The target is 2-amino-4-hydroxy-6-hydroxymethyldihydropteridine pyrophosphokinase, a folate-pathway enzyme from an Alphaproteobacteria bacterium. The site spans two helices and nearby loops, where a 73-residue minibinder sits. All structures and binding effects here come from computed models, not measurements.

Target sequence: MCSRTILIGLGANLNSYFGTPKQTLEAVVENFAANEIQLVASSAWFGSTPVPKSDQPDFVNGVVQVKTALNAHDLLARLHEIEATFGRQRRAVNEARCVDLDLLAYGAQVSDGSDGGPVLPHPRMHQRLFVLVPLAQILPEWRHPKLGKSAQALLTELDRTAAAIWQLPD

Starting binder: QREGESEEERKRRLQRAALAFLLRAARFFKANEGLVSEEDRRHFFEVTARYLRRFFPPADREAVLQRVLAQLR

Backbone model:
């Protein structure tokens, strides 16, 4: 039983002055050290088609496991500060973004966000190939605290014909 | 966040991480300057200023800024 597995989803589909989306996300992960977030494990980077379907450029996605003394509320706020550092502004759902950082899970916490903190686990993570593929790569046995299923089981149940995802070279 | 770490040690660790990030961001900005917009340029300097205020005492900020600007030459 993992007592405090903290998972962050990362995505980008626009170039920045850090370069390609992949290079931008690499810079984001490097920036964690200045933000009291310690990297524990990283998936490979994956290309994915936009969800929902749109004319946006393809995304680069990954999942990381982290360690931090920040509680879930403060970690979410810090992730928003990091997004702003890389030029993100809040936009309508499904608009193109420079960087998107999602708090996917914070240990076994389940929250509906009514206290102003994050909704935990992320309410749609179990429906997203671009989350489940990288997550299962690093933590196939991680159990979703609300659904009770492993990352691998959730991935197996998800229909992979609905969207394209492919691993990027290192 | 590390066990046994004093507040002073924590501040210094965060300062080192912040400086490393600022220097790398400046190198990225320089390498990609032909592709950046004027808004990107303003954002880069806004981020630099924010990190100087967040992580460095006033007496050190000019010296740190000059190290960052040196990456742009």
């Amino acid at each position: 039983m993992c007592s405090r597995t903290i998972l962050i989803g990362l995505g980008a589909n626009l170039n920045s002055y850090f370069g390609t989306p992949k290079q931008t996300l690499e810079a984001v992960v490097e920036n964690f050290a200045a933000n009291e977030i310690q990297l524990v494990a990283s998936s490979a980077w994956f290309g994915s088609t936009p969800v929902p379907k749109s004319d946006q450029p393809d995304f680069v996605n990954g999942v990381v496991q982290v360690k931090t003394a920040l509680n879930a509320h403060d970690l979410l706020a810090r992730l928003h500060e990091i997004e702003a550092t890389f030029g993100r502004q809040r936009r309508a759902v499904n608009e193109a973004r420079c960087v998107d950082l999602d708090l996917l899970a914070y240990g076994a916490q389940v929250s509906d966000g009514s206290d102003g903190g994050p909704v935990l686990p992320h309410p749609r993570m179990h429906q997203r190939l671009f989350v489940l593929v990288p997550l299962a790569q690093i933590l196939p046995e991680w159990r979703h605290p609300k659904l009770g299923k492993s990352a691998q089981a959730l991935l197996t149940e998800l229909d992979r014909t609905a969207a394209a995802i492919w691993q990027l070279p290192d | 966040q590390r066990e046994g770490e004093s507040e002073e040690e924590r501040k210094r660790r965060l300062q080192r991480a912040a400086l490393a990030f600022l220097l790398r961001a400046a190198r990225f900005f320089k390498a990609n300057e032909g592709l950046v917009s004027e808004e990107d340029r303003r954002h880069f300097f806004e981020v630099t200023a924010r990190y100087l205020r967040r992580f460095f005492p006033p007496a050190d900020r000019e010296a740190v800024l000059q190290r960052v600007l040196a990456q742009l030459r």

On the binder's second helix, Y51 hydrogen-bonds to target N31, while R54 bonds to target N35 and lies near the like-charged R78. What do Y51F and R54K do to recognition? Predicted recognition suffers badly, and no reliable pose emerges. Losing the hydroxyl and the guanidinium group may undo both bonds, but the effects can't be separated.

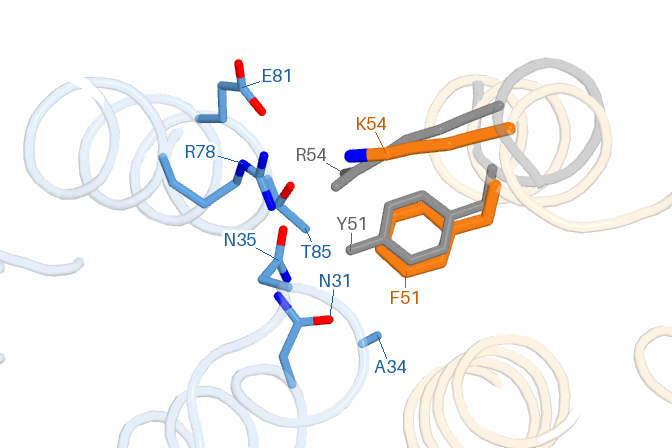
Y51F and R54K near target N31, N35 and R78, with old side chains gray, new ones orange and target residues blue. Only one of the repeated predictions is pictured each time, with dashes for its possible hydrogen bonds; only those that persist from model to model count as bonds in the text.

On the first helix, binder F21 packs against target F18, N31, T85 and F86. Would you expect F21L with R54Q to destabilise the complex? Yes, the predicted destabilisation is large, leaving no trustworthy pose. Leucine may underfill the ring's space, while glutamine has less reach than arginine.

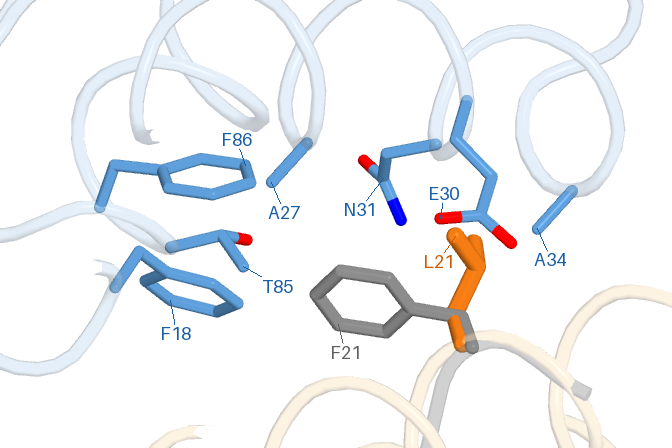
F21L, overlaid on the earlier pose, with target F18, N31, T85 and F86.

Binder F28 rests on target F18, and binder D40 on target Y17. Are F28L and D40N likely to harm binding? No, they are predicted to help, and this variant becomes the best design so far. Both contacts persist. Binder R50 gains a hydrogen bond to target T85, while binder A25 leaves target F18. A smaller side chain or a neutralised charge may let the helices settle differently.

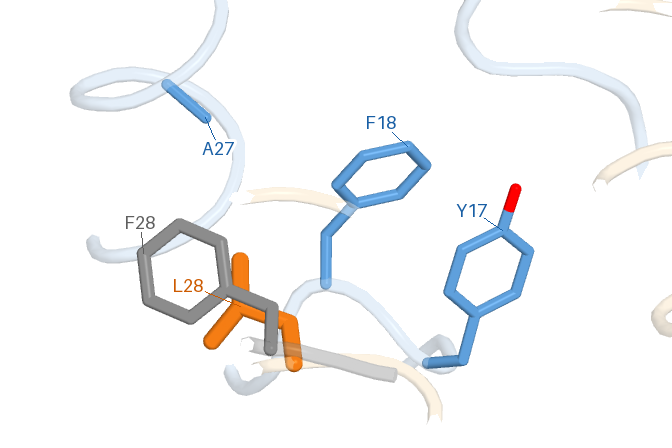
F28L beside target Y17 and F18.

Binder A17 lies against target A33 and A34, and binder F21 now against target N31, T85 and F86. Which way does affinity move with A17V and F21V? Sharply downward in the prediction, with no dependable pose. Valine may crowd the first spot and leave a gap at the second.

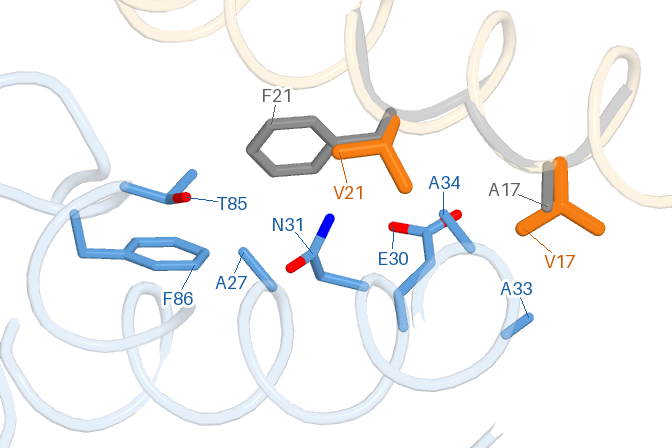
A17V and F21V, overlaid on the earlier pose, near target N31, A33, A34 and F86.

What do F21K and L28R do to the interaction, given that F21 holds those same contacts and L28 touches target F18? They loosen the modelled interaction greatly, and the binder can't be placed with confidence. Two positive charges probably sit poorly against the target's aromatic rings.

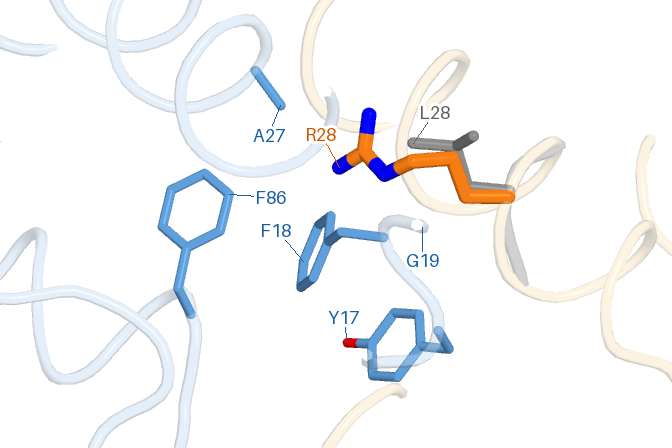
L28R, overlaid on the earlier pose, near target Y17 and F18.

How does binding change with F21S and R54M, replacing the ring against target F86 and the bond to target N35? Predicted binding erodes severely, again without a credible pose. Serine offers little packing surface, and methionine cannot donate arginine's hydrogen bond.

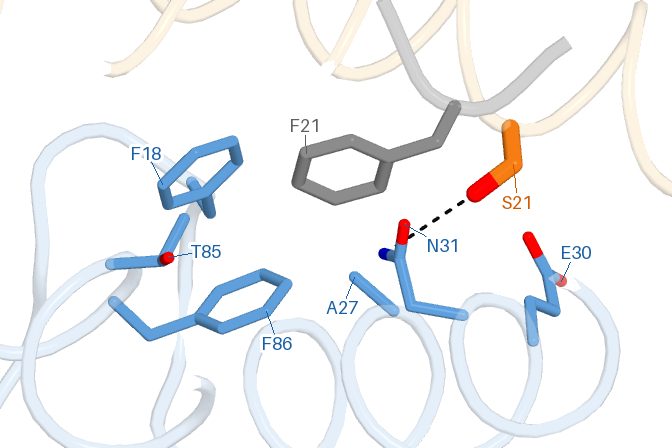
F21S among target F18, N31, T85 and F86.

Binder L28 touches target F18, while binder E46 has no lasting partner. How do L28S and E46R affect recognition? Predicted recognition improves, giving a new best design so far. S28 still touches F18, and R46 remains unpartnered. Binder A25 regains target F18, while binder N40 leaves target Y17. A small residue at 28 may let the helix sit closer, though the charge reversal could also contribute.

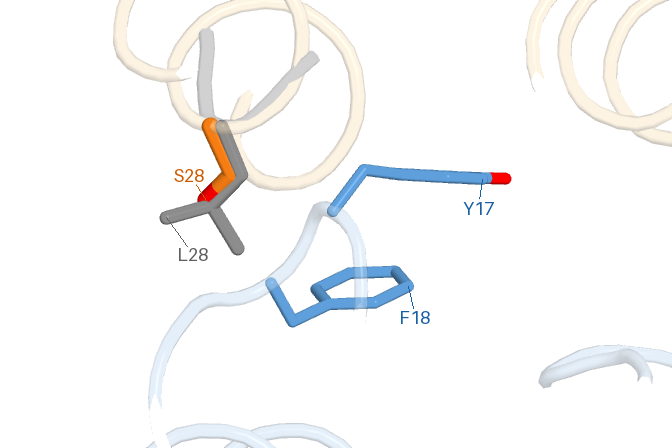
L28S next to target Y17 and F18.

Binder E39 sits near the like-charged target E95, and binder F44 packs against target Y17. Would E39L with F44Q destabilise the complex? Yes, strongly in the model, which finds no convincing pose. Removing a repulsion ought to help, so suspicion falls on the lost aromatic ring, though neither mutation is tested alone.

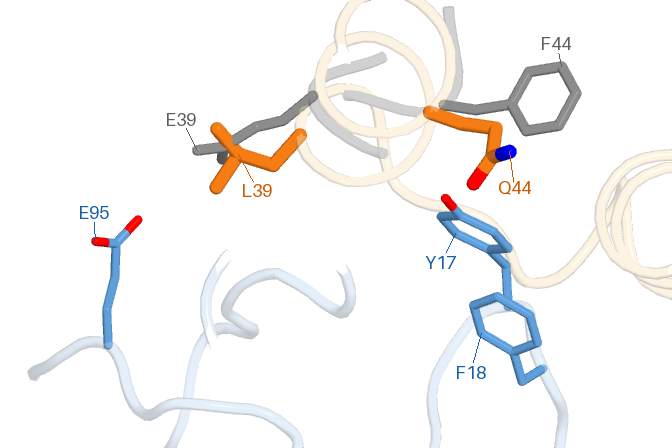
E39L and F44Q, overlaid on the earlier pose, with target Y17, F18 and E95.

Binder F21 is back against target F18 as well as N31, T85 and F86, and binder R54 still bonds to target N35. Is F21L with R54K likely to be harmful? Yes, the predicted harm is large. L21 keeps its other contacts but loses T85, while K54 loses the N35 bond and stays near target R78. Even these conservative swaps seem to keep the chemistry without the fit.

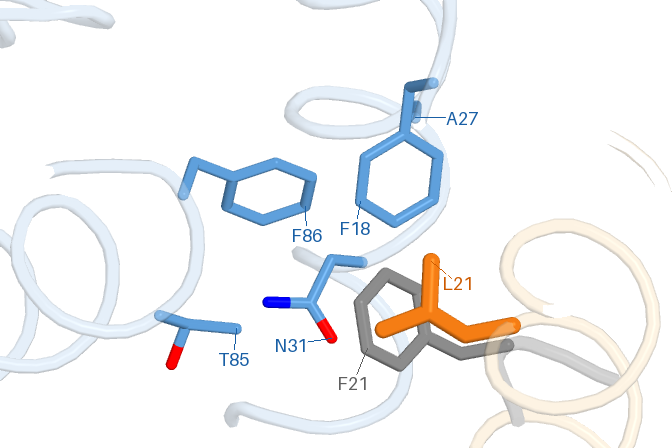
F21L among target F18, N31, T85 and F86.

Binder A25 touches target F18. Binder H43 packs against target Y17 and G87 and hydrogen-bonds to the backbone of A84 and T85. Where does affinity go with A25L and H43L? The prediction drops steeply. L25 adds target Y17, but L43 keeps only Y17, and binder F44 loses it. Leucine cannot make histidine's backbone bonds, and extra bulk at 25 may displace F44.

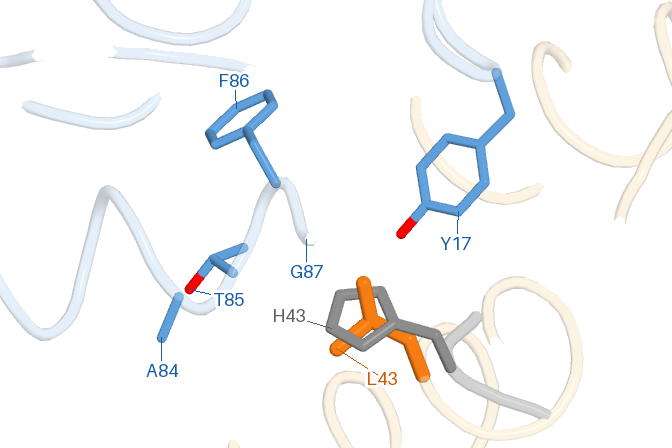
H43L near target Y17, A84, T85 and G87.

Binder R10 forms a salt bridge with target E36, and binder A18 just grazes target A34. What do R10N and A18V do to the interaction? The modelled interaction becomes much looser. N10 has no steady partner, V18 still only grazes A34, and binder L14 also loses target E36. The missing salt bridge is a plausible cause, though valine's bulk may matter too.

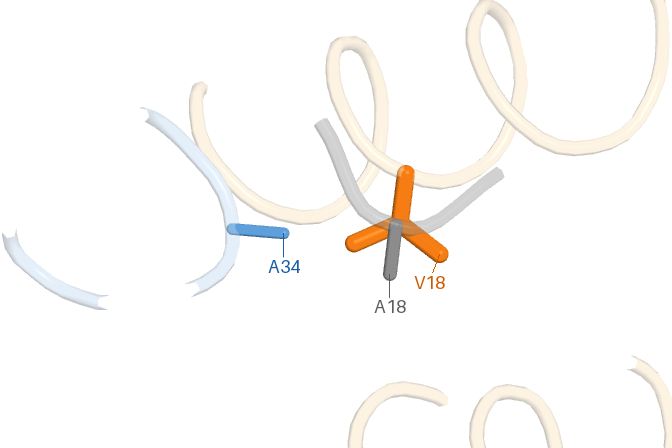
A18V beside target A34.

Binder R24 packs against target A27 and E30, forming a salt bridge with the latter, while binder L35 makes no steady contact. How do R24L and L35M change binding? They boost predicted binding, and the variant becomes the best design so far. L24 keeps both packing contacts without the salt bridge, and M35 stays unengaged. Position 24 may mainly need a nonpolar surface, since exposed salt bridges often contribute little, but M35 could share the credit.

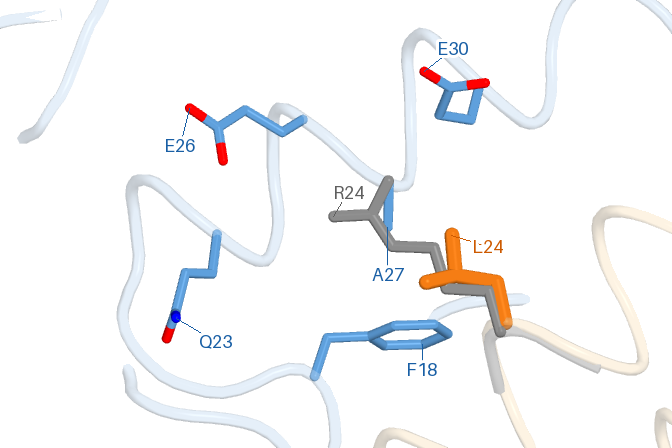
R24L against target A27 and E30.

Binder A17 meets target A33 and A34, and binder F55 also meets A34. How does recognition respond to A17L and F55Y? It suffers in the prediction. The packing remains, and Y55 adds a hydrogen bond to the A34 backbone. Binder R54, however, trades its bond to target N35 for a salt bridge with target E81, and binder N40 loses its bond to target Q89. Added bulk around A34 may nudge the binder out of place.

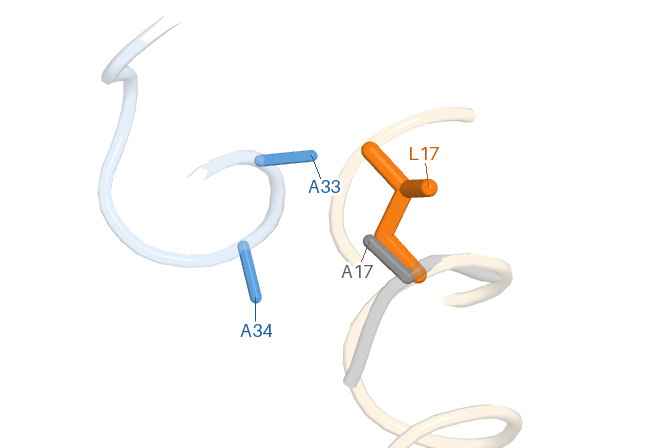
A17L against target A33 and A34.

Binder R2, in a loop, only brushes target Q38, while binder N40 hydrogen-bonds to target Q89. Would R2Y with N40D destabilise the complex? No, predicted stability stays about the same, and the best design so far stands. Y2 still brushes Q38, and D40 drops the bond and skims target Y17. That bond appears dispensable, unless Y2 compensates.

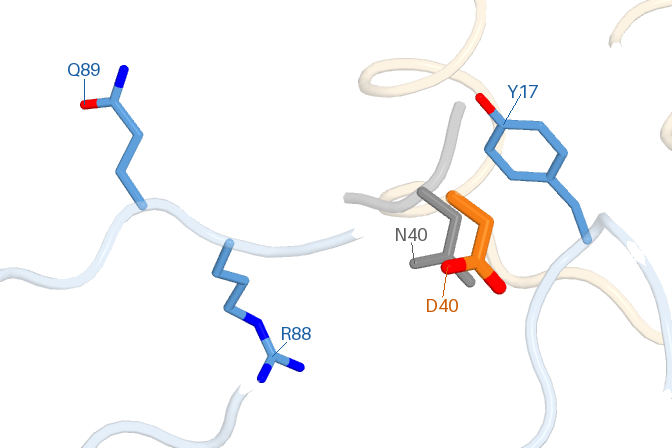
N40D near target Y17, R88 and Q89.

Binder A20 has no regular partner, and binder F29 packs against target Y17. Are A20R and F29M likely to be harmful? No, they are predicted to be about neutral, and neither is kept. R20 gains a salt bridge with target E30, and M29 keeps Y17. Methionine may be an adequate stand-in for the ring, and charge pairing with E30 again seems to matter little.

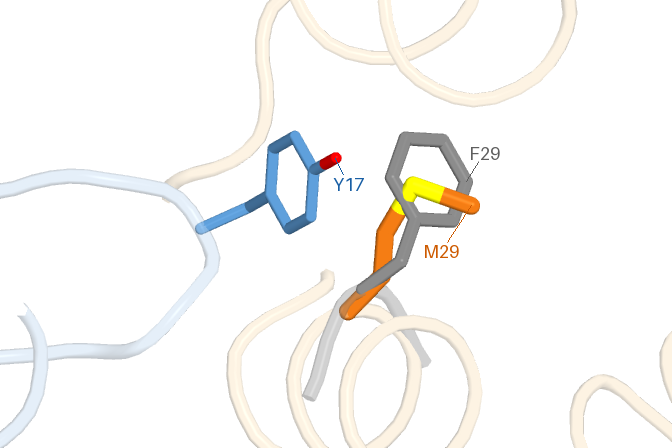
F29M beside target Y17.

Binder R10 pairs with target E36, and binder A25 touches target F18. Which way does affinity move with R10K and A25V? Downward, the model predicts. K10 keeps the salt bridge. V25 reaches target Y17 as well as F18, but binder F44 loses Y17, just as it does alongside A25L. That repetition suggests crowding at 25, though lysine may also cost something.

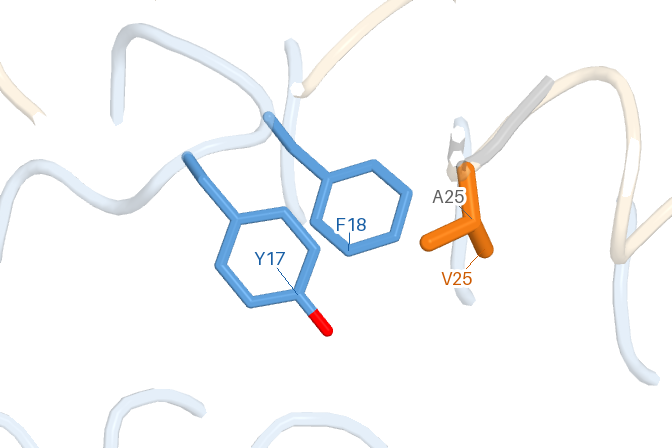
A25V against target Y17 and F18.

The best design overall carries R24L, F28S, L35M, D40N and E46R. It is predicted to bind far better than the start, with a confidently modelled interface.

Final binder: QREGESEEERKRRLQRAALAFLLLAARSFKANEGMVSEENRRHFFRVTARYLRRFFPPADREAVLQRVLAQLR

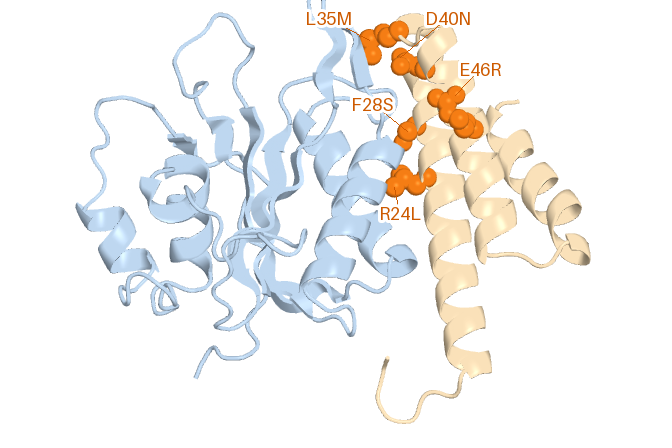
The final complex, with the target pale blue, the binder pale orange and changed side chains as orange spheres.

Because mutations come in pairs, what this target wants must be inferred from patterns. The predictions favor a large aromatic ring at binder position 21, against target F18, N31, T85 and F86: every variant replacing it fares far worse. They favor another at 44 against target Y17, while methionine seems tolerated at 29. Alanine suits binder positions 17 and 25, serine suits 28, and leucine suits 24.

Around that packing, the predictions favor specific polar partners: binder H43 for the backbone of target A84 and T85, binder Y51 and R54 for target N31 and N35, and binder R10 for target E36. They argue against removing those groups, adding bulk where the binder's alanines sit close to the target, or placing charge among the aromatic rings.